Student: The target is a cyclophilin-like domain-containing protein from Lactobacillaceae, possibly just one domain of it. Its sequence is: MKKISIEVQGKLYLAELEESKVSNEIQEQLPLNLKLNRSGSNEYYNSLPKSIKATANGTSHVQPGYIYYFAGSNAFSLNFADLNISPYSVIEIGRIVDSSLIEVLINGPETIDIKITLL

The starting design is a 90-residue minibinder: VPDPLVIEDPEPITEAELRAGLAVSEAKPAPSPVPATLRLKSGERVDGRARLLAYFLLSKSMGIFRVYLEVRGRLYRAVVDRAQLRRLLQ

The predicted pose of the binder on its target:
């Protein structure tokens, strides 16, 4: 796991990214400033600036506090829901370590600006 | 003759589970049932006409929706994409 900081609303939260081919290509794009859109009560997402060439097996069980990648829209996602989305799947790339960020996401606005930095 | 709508991995649900799903769904459509084939994770296949009872958006980025269905007198919930939802709403 590679440690990262996620800055939201002027506060820094600890998270981790996996050391996988997909996650490593995402890490090569850091630091990132992203405007994330809220999708329902489930996630904040937006597309990455550069496409990801690697592929991976996905999961249909999305879990709160996990970080996902969806290849279909080149999307980076901070998830705060517990859902089964079978037969659809997303690629796990990391997790939020500082669980207080999950509450920020649950109660958050339509959009948030984040900054992602390798630690 | 239109091909049946294939829905993968639906979950059978109880009436209590349907009521809980309806409580979080703001729209309750009443369209005509459509021909469908449900392919359960067990390998079971259910062929019939699917009546859409309710739906809501799960993920805008993936374009997927939760749907609640009645097929052959039984209740299911499933995850579908926009094209499948469009067919259920015909």
């Amino acid at each position: 796991m590679k440690k990262i900081s996620i800055e939201v609303q002027g506060k820094l939260y600890l998270a981790e990214l996996e050391e996988s081919k997909v996650s490593n290509e995402i890490q090569e794009q850091l630091p990132l400033n992203l405007k994330l859109n809220r999708s329902g009560s489930n996630e904040y997402y937006n597309s990455l600036p550069k496409s990801i060439k690697a592929t991976a097996n996905g999961t249909s069980h999305v879990q709160p506090g996990y970080i996902y990648y969806f290849a279909g829209s080149n999307a980076f996602s901070l998830n705060f829901a517990d859902l089964n989305i079978s037969p659809y799947s997303v690629i796990e790339i990391g997790r939020i370590v500082d669980s207080s960020l999950i509450e920020v996401l649950i109660n958050g606005p339509e959009t948030i600006d984040i900054k992602i930095t390798l630690l | 003759v239109p091909d049946p709508l294939v829905i993968e991995d639906p979950e059978p649900i109880t009436e209590a589970e349907l009521r809980a799903g309806l409580a979080v769904s703001e729209a309750k459509p009443a369209p005509s049932p459509v021909p469908a084939t449900l392919r359960l994770k067990s390998g079971e296949r259910v062929d019939g006409r699917a009546r859409l009872l309710a739906y809501f958006l799960l993920s805008k980025s993936m374009g997927i929706f939760r749907v609640y269905l009645e097929v052959r007198g039984r209740l299911y919930r499933a995850v579908v994409d926009r094209a499948q939802l469009r067919r259920l709403l015909q």

Where does it sit on the target?

Tutor: On a patch of strands and loops, where the target's Y45, F70, I85, Y88 and V90 offer nonpolar surface and its S39, N42 and E43 offer hydrogen bonds. All structures and binding effects here are computed predictions, not experimental findings. Each step edits the parent sequence, meaning the best design so far.

Student: Binder loop residue M62 rests against the target's F70, I85 and V90. I'm deciding whether to order M62Y. Does it bind better or worse than the parent sequence?

Tutor: Far worse; predicted binding drops sharply. No reliable bound arrangement emerges, so there are no contacts to read. A rigid aromatic ring may not fit where flexible methionine does.

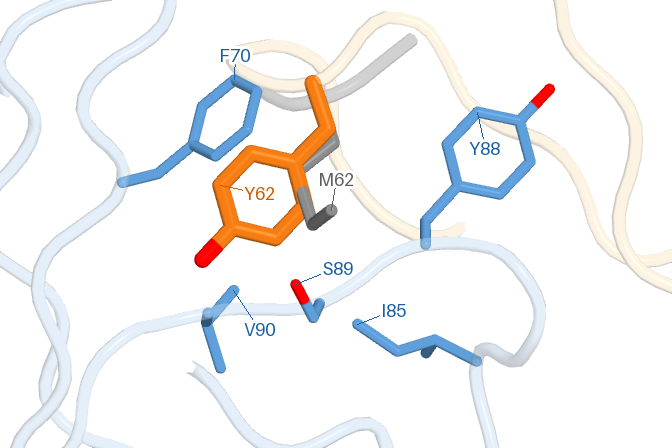
M62Y near target F70, I85 and V90, with the old side chain gray, the new one orange and target residues blue. These views use one predicted model apiece and draw its polar contacts as dashes; the text goes by what most predictions agree on, which may be fewer bonds.

Student: Binder L58 makes a backbone hydrogen bond to target N42 and touches L83, while binder S61 lies against Y45. Should L58Q with S61W bind worse?

Tutor: Yes, it is predicted to be far worse. W61 reaches the target's E43, Y45, F70, A75 and S77, but Q58 keeps only L83, and binder K60 loses its Y45 contact. The added bulk may displace this stretch, though neither edit is isolated.

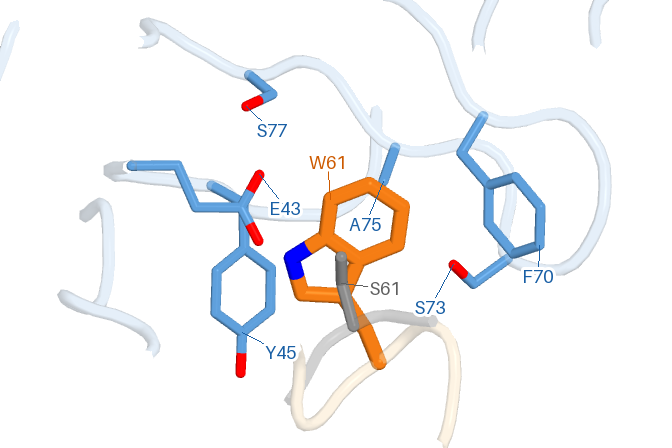
S61W among target E43, Y45, F70, A75 and S77.

Student: D81, in binder strand 5, forms a backbone hydrogen bond with target Y88. Were the binder to carry D81V, how would it fare?

Tutor: Likely on par with the parent sequence, which stays. V81 leans on Y88 without that bond, so packing perhaps offsets the loss.

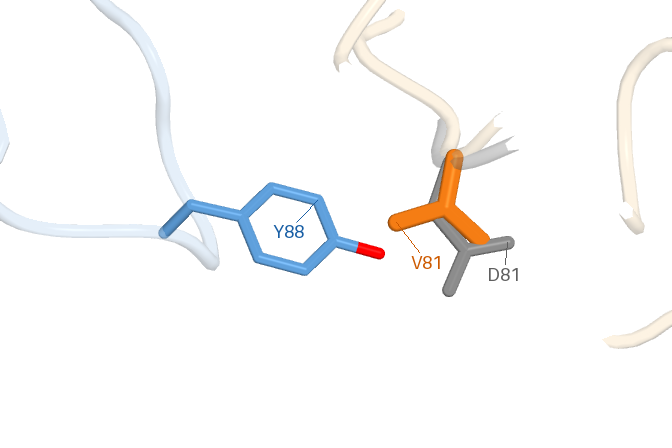
D81V beside target Y88.

Student: Binder M62 has its three nonpolar partners, and Q84, in helix 2, hydrogen-bonds to target Y88. Is M62R with Q84N better or worse?

Tutor: Far worse, by prediction. R62 keeps only target F70, and N84 hardly reaches Y88. A charge in a greasy patch and a shortened hydrogen-bonding side chain could both contribute.

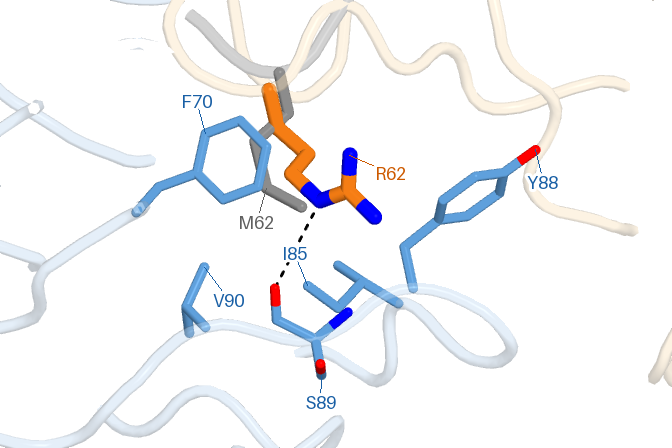
M62R near target F70, I85 and V90.

Student: F56, in binder strand 3, has no stable target contact. Should F56R weaken binding?

Tutor: No, it should bind better, and this becomes the parent sequence. R56 only grazes the target's N42 and L83. A long polar side chain may suit this rim, but such light contacts don't fully explain the gain.

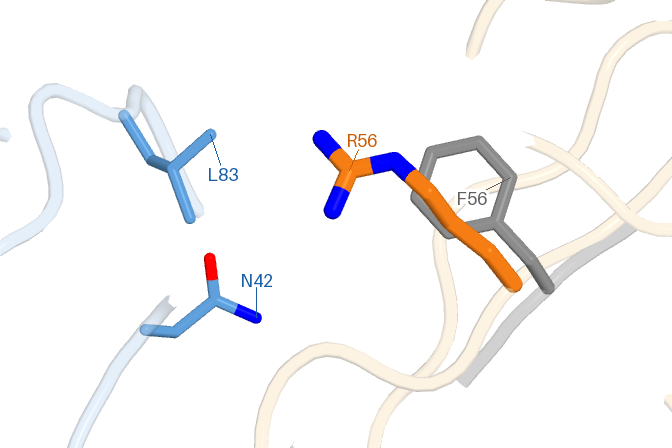
F56R beside target N42 and L83.

Student: E8, in binder strand 1, rests on target P87. How would E8R fare?

Tutor: Likely level with the parent sequence, so it isn't kept. R8 also rests on P87, suggesting that this contact depends little on charge.

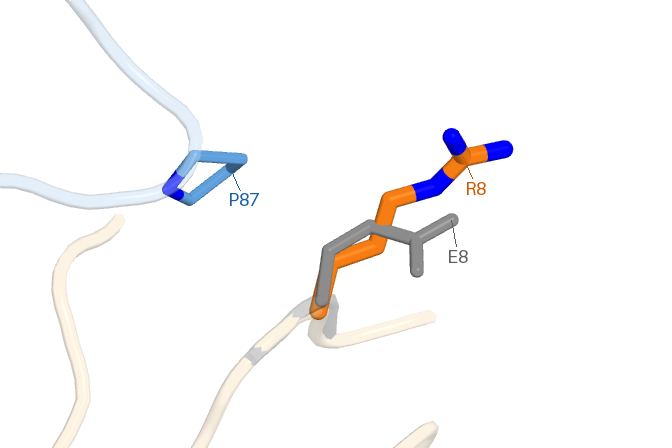
E8R beside target P87.

Student: Binder loop residue K41 just brushes target S86. If I order K41R, is binding better or worse?

Tutor: Neither; predicted binding is about the same, and K41 stays. R41 gains a hydrogen bond to S86, which may merely replace one with water.

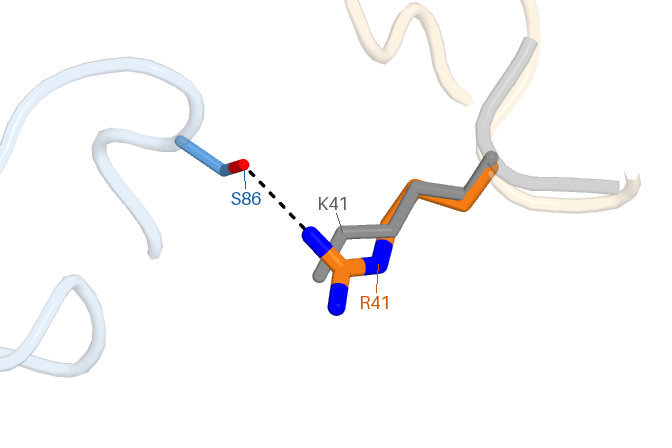
K41R beside target S86.

Student: In the parent sequence, L58 has its backbone bond to target N42, while S61 touches Y45 and makes a backbone hydrogen bond to S73. Should L58R with S61K bind worse?

Tutor: Yes, far worse in the predictions. R58 contacts target L83 and I85 but loses the N42 bond. K61 lies against Y45, F70, A75 and E43, forming a salt bridge with the last. Binder D9 also loses target P87. The longer side chains may gain contacts by pushing the binder out of position.

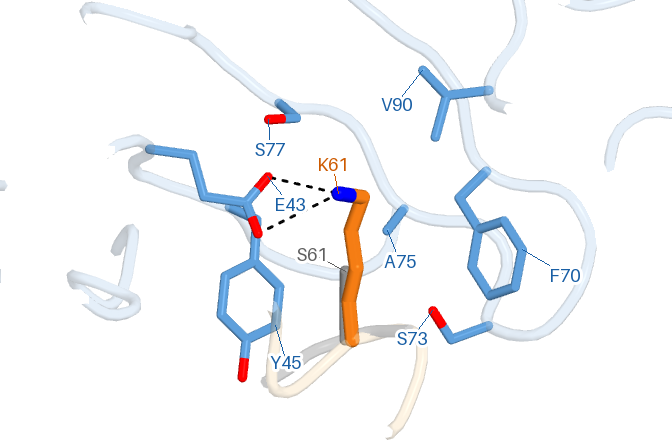
S61K among target E43, Y45, F70 and A75.

Student: L57, in binder strand 3, skims target N42. Were it changed by L57Y, how would the binder do?

Tutor: Likely worse than the parent sequence. Y57 has no lasting target contact. Losing so faint a touch hardly explains the drop; the ring may be awkward to accommodate.

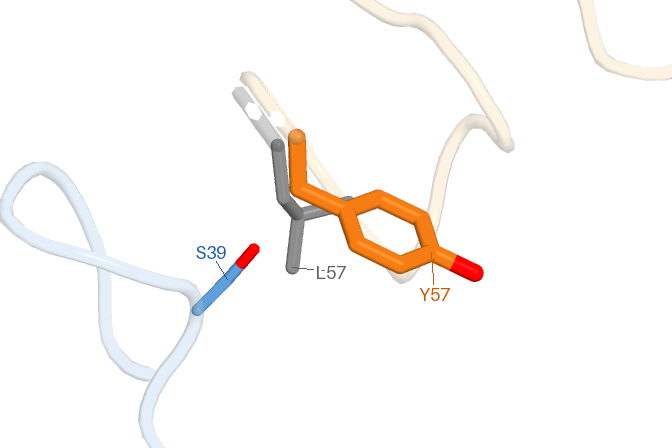
L57Y with target S39.

Student: L89, in binder helix 2, makes no regular contact with the target. Is L89Q better or worse?

Tutor: Neither; it is expected to bind about equally and isn't adopted. Q89 also stays off the target, which probably explains the indifference.

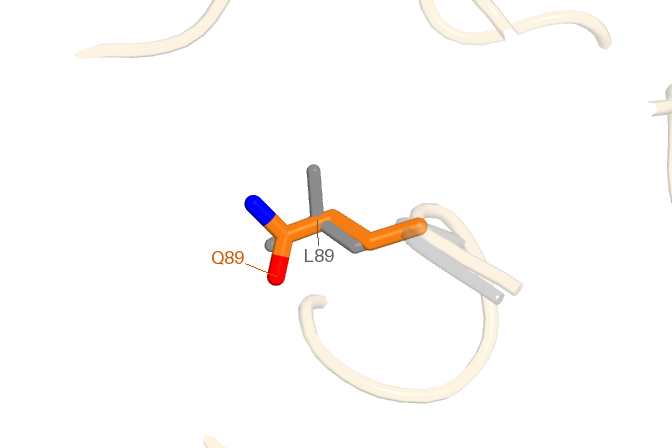
L89Q, with no target residue close enough to draw.

Student: Binder S59 hydrogen-bonds to target E43, and I64, in strand 4, sits against target I85 and Y88. In choosing what to keep, should I expect S59N with I64V to bind worse?

Tutor: Yes, a large loss is predicted. N59 still bonds to E43, but V64 loses I85, and binder L58 loses its backbone bond to N42. Valine's missing carbon may loosen the packing, or asparagine may shift the strand.

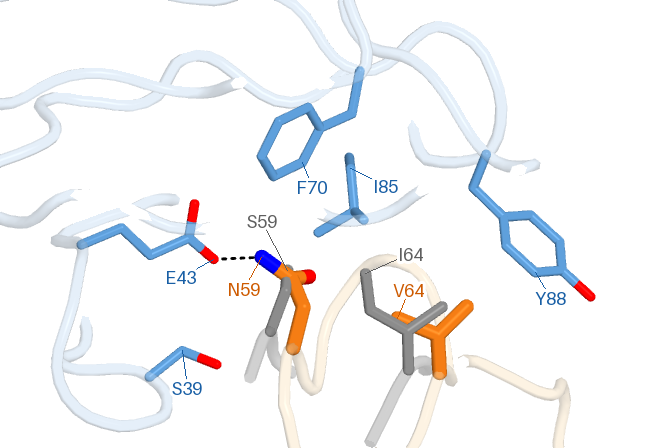
S59N and I64V near target E43, I85 and Y88.

Student: T37, in binder strand 2, has no consistent target partner. How would T37V fare?

Tutor: Likely on par, so T37 stays. V37 has no partner either, and swapping a hydroxyl for a methyl apparently matters little here.

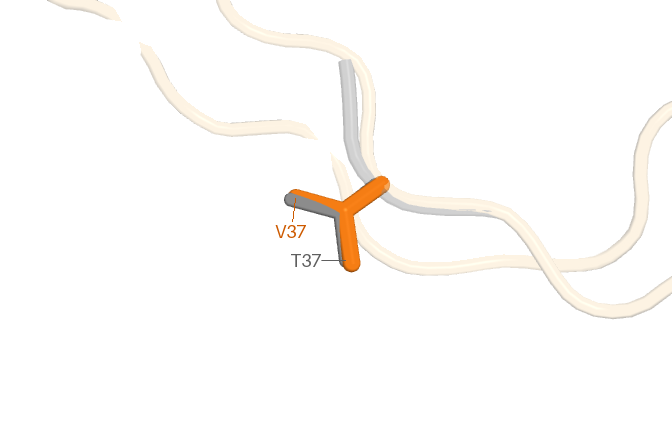
T37V, with no target residue within drawing range.

Student: Binder R56 grazes target N42 and L83, and R66, in strand 4, hydrogen-bonds to the backbone of target N84. Is R56Y with R66V better or worse?

Tutor: Worse; predicted binding drops. Neither new residue holds a target contact, although binder L58 gains one with I85. Losing either arginine could be responsible.

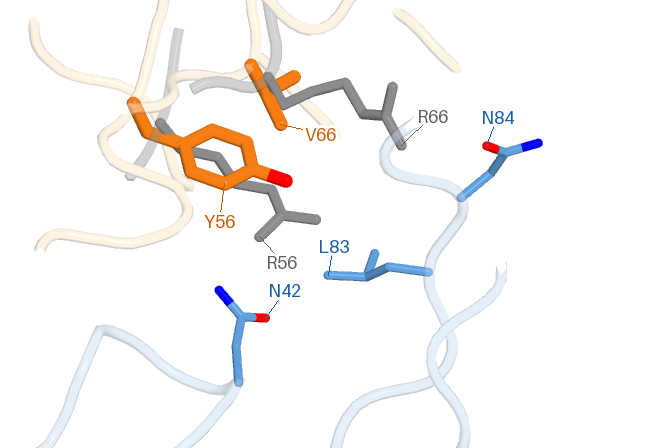
R56Y and R66V near target N42, L83 and N84.

Student: Binder loop residue E26 has no stable target contact, while R66 has that N84 bond. Should E26D with R66E bind worse?

Tutor: No, it should bind better, and both edits join the parent sequence. D26 remains off the target, E66 brushes L83, and binder R77 now bonds to the N84 backbone. Glutamate may help position R77 where arginine repelled it, but neither edit can take sole credit.

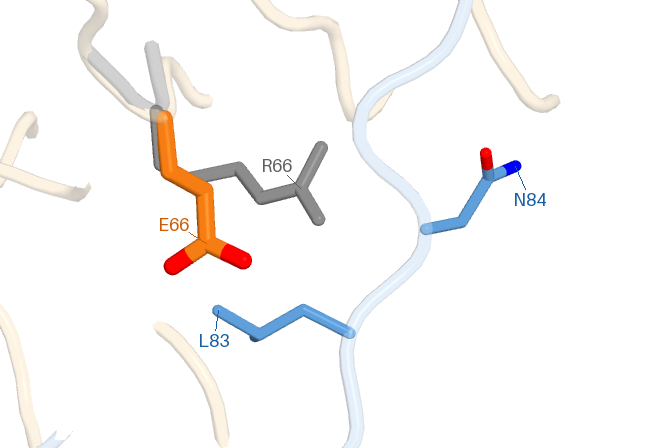
R66E beside target L83 and N84.

Student: Binder R56 lightly touches target N42 and L83, and S61 lies against Y45. Were the binder to carry R56N and S61E, how would it fare?

Tutor: Likely worse than the parent sequence. N56 loses those light contacts. E61 keeps Y45 and hydrogen-bonds to target S73, but binder Q84 loses its bond to Y88. Removing the arginine, enlarging residue 61, or both may be the cause.

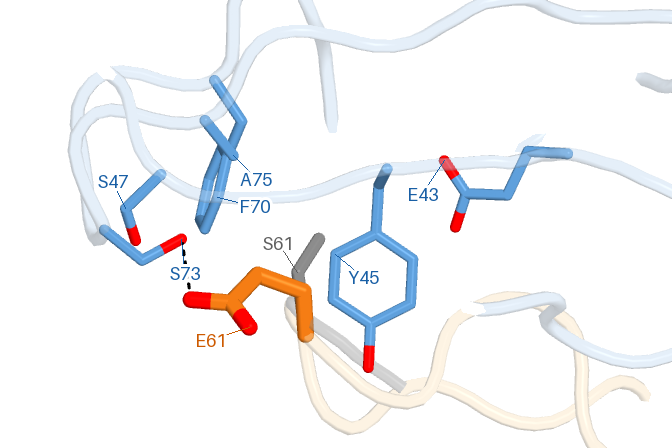
S61E among target E43, Y45, F70 and S73.

Student: V79, in binder strand 5, nestles against target I85 and Y88. Before I order V79W, is it better or worse?

Tutor: Far worse, by prediction, with no dependable placement on the target. Tryptophan is probably too large for the space valine fills.

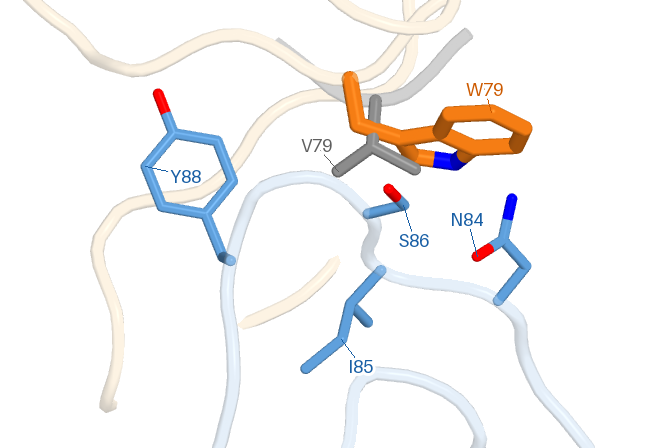
V79W near target I85 and Y88.

Student: V6, in binder strand 1, lacks a steady target partner, and L57 skims target N42. Should V6T with L57E bind worse?

Tutor: No, it should be about the same, and the parent sequence stays. T6 remains out of contact and E57 still skims N42. Binder K60 loses its packing against target S39 and a salt bridge to E110, which suggests those contacts add little.

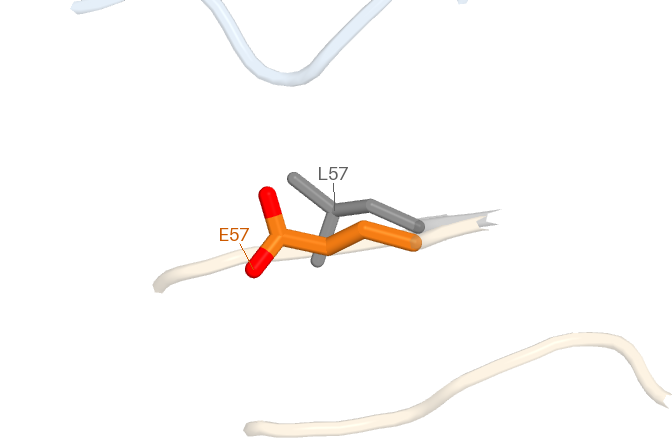
L57E, with no target residue near enough to show.

Student: Binder E8 touches target P87. Binder loop residue K60 hydrogen-bonds to the target's R38 backbone, makes a backbone bond to S39, rests on S39 and Y45, and pairs with E110. How would E8D with K60E fare?

Tutor: Likely on par, so neither edit is kept. D8 retains P87, while E60 keeps just the S39 backbone bond and the Y45 contact. Those two, which need no particular charge, may be what matters at position 60.

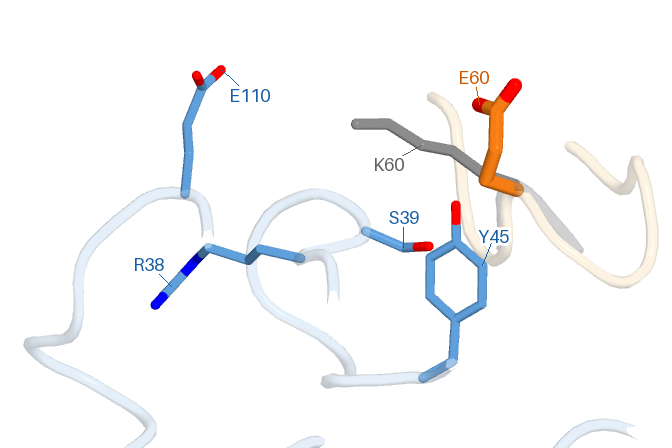
K60E among target R38, S39, Y45 and E110.

Student: Which design is best overall?

Tutor: The one carrying E26D, F56R and R66E. It is predicted to bind far better than the start, with a confidently modelled interface: VPDPLVIEDPEPITEAELRAGLAVSDAKPAPSPVPATLRLKSGERVDGRARLLAYRLLSKSMGIFEVYLEVRGRLYRAVVDRAQLRRLLQ

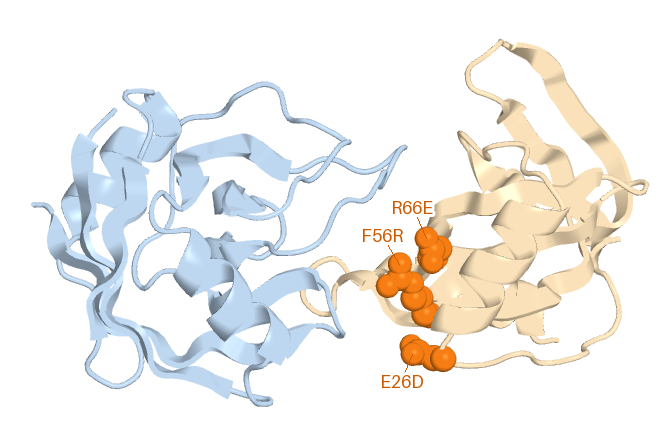
The final complex, with the target pale blue, the binder pale orange and side chains that differ from the start as orange spheres.

Student: So what does this target want from a binder?

Tutor: The predictions favor a closely fitted nonpolar center: binder M62 against target F70, I85 and V90, with binder I64 and V79 against I85 and Y88. That suggests a flexible hydrophobic side chain at 62 and modest branched ones at 64 and 79.

Around it, they favor keeping the backbone hydrogen bonds from binder L58 to target N42 and from position 60 to S39, small serines at 59 and 61, and a glutamine at 84 that reaches Y88. At the rim, they favor arginine at 56 and, in company with D26, glutamate at 66, with binder R77 bonding to target N84. Binder positions 8 and 60 appear to tolerate either charge.

They argue against large aromatics at 62 and 79, and tyrosine at 57. Designs that enlarge 61, make 58 polar, put a charge at 62 or shorten 64 also lose predicted binding, though each carries a second edit. Extra contacts alone are a poor guide, since several designs gain them while disturbing existing ones and are predicted to bind worse.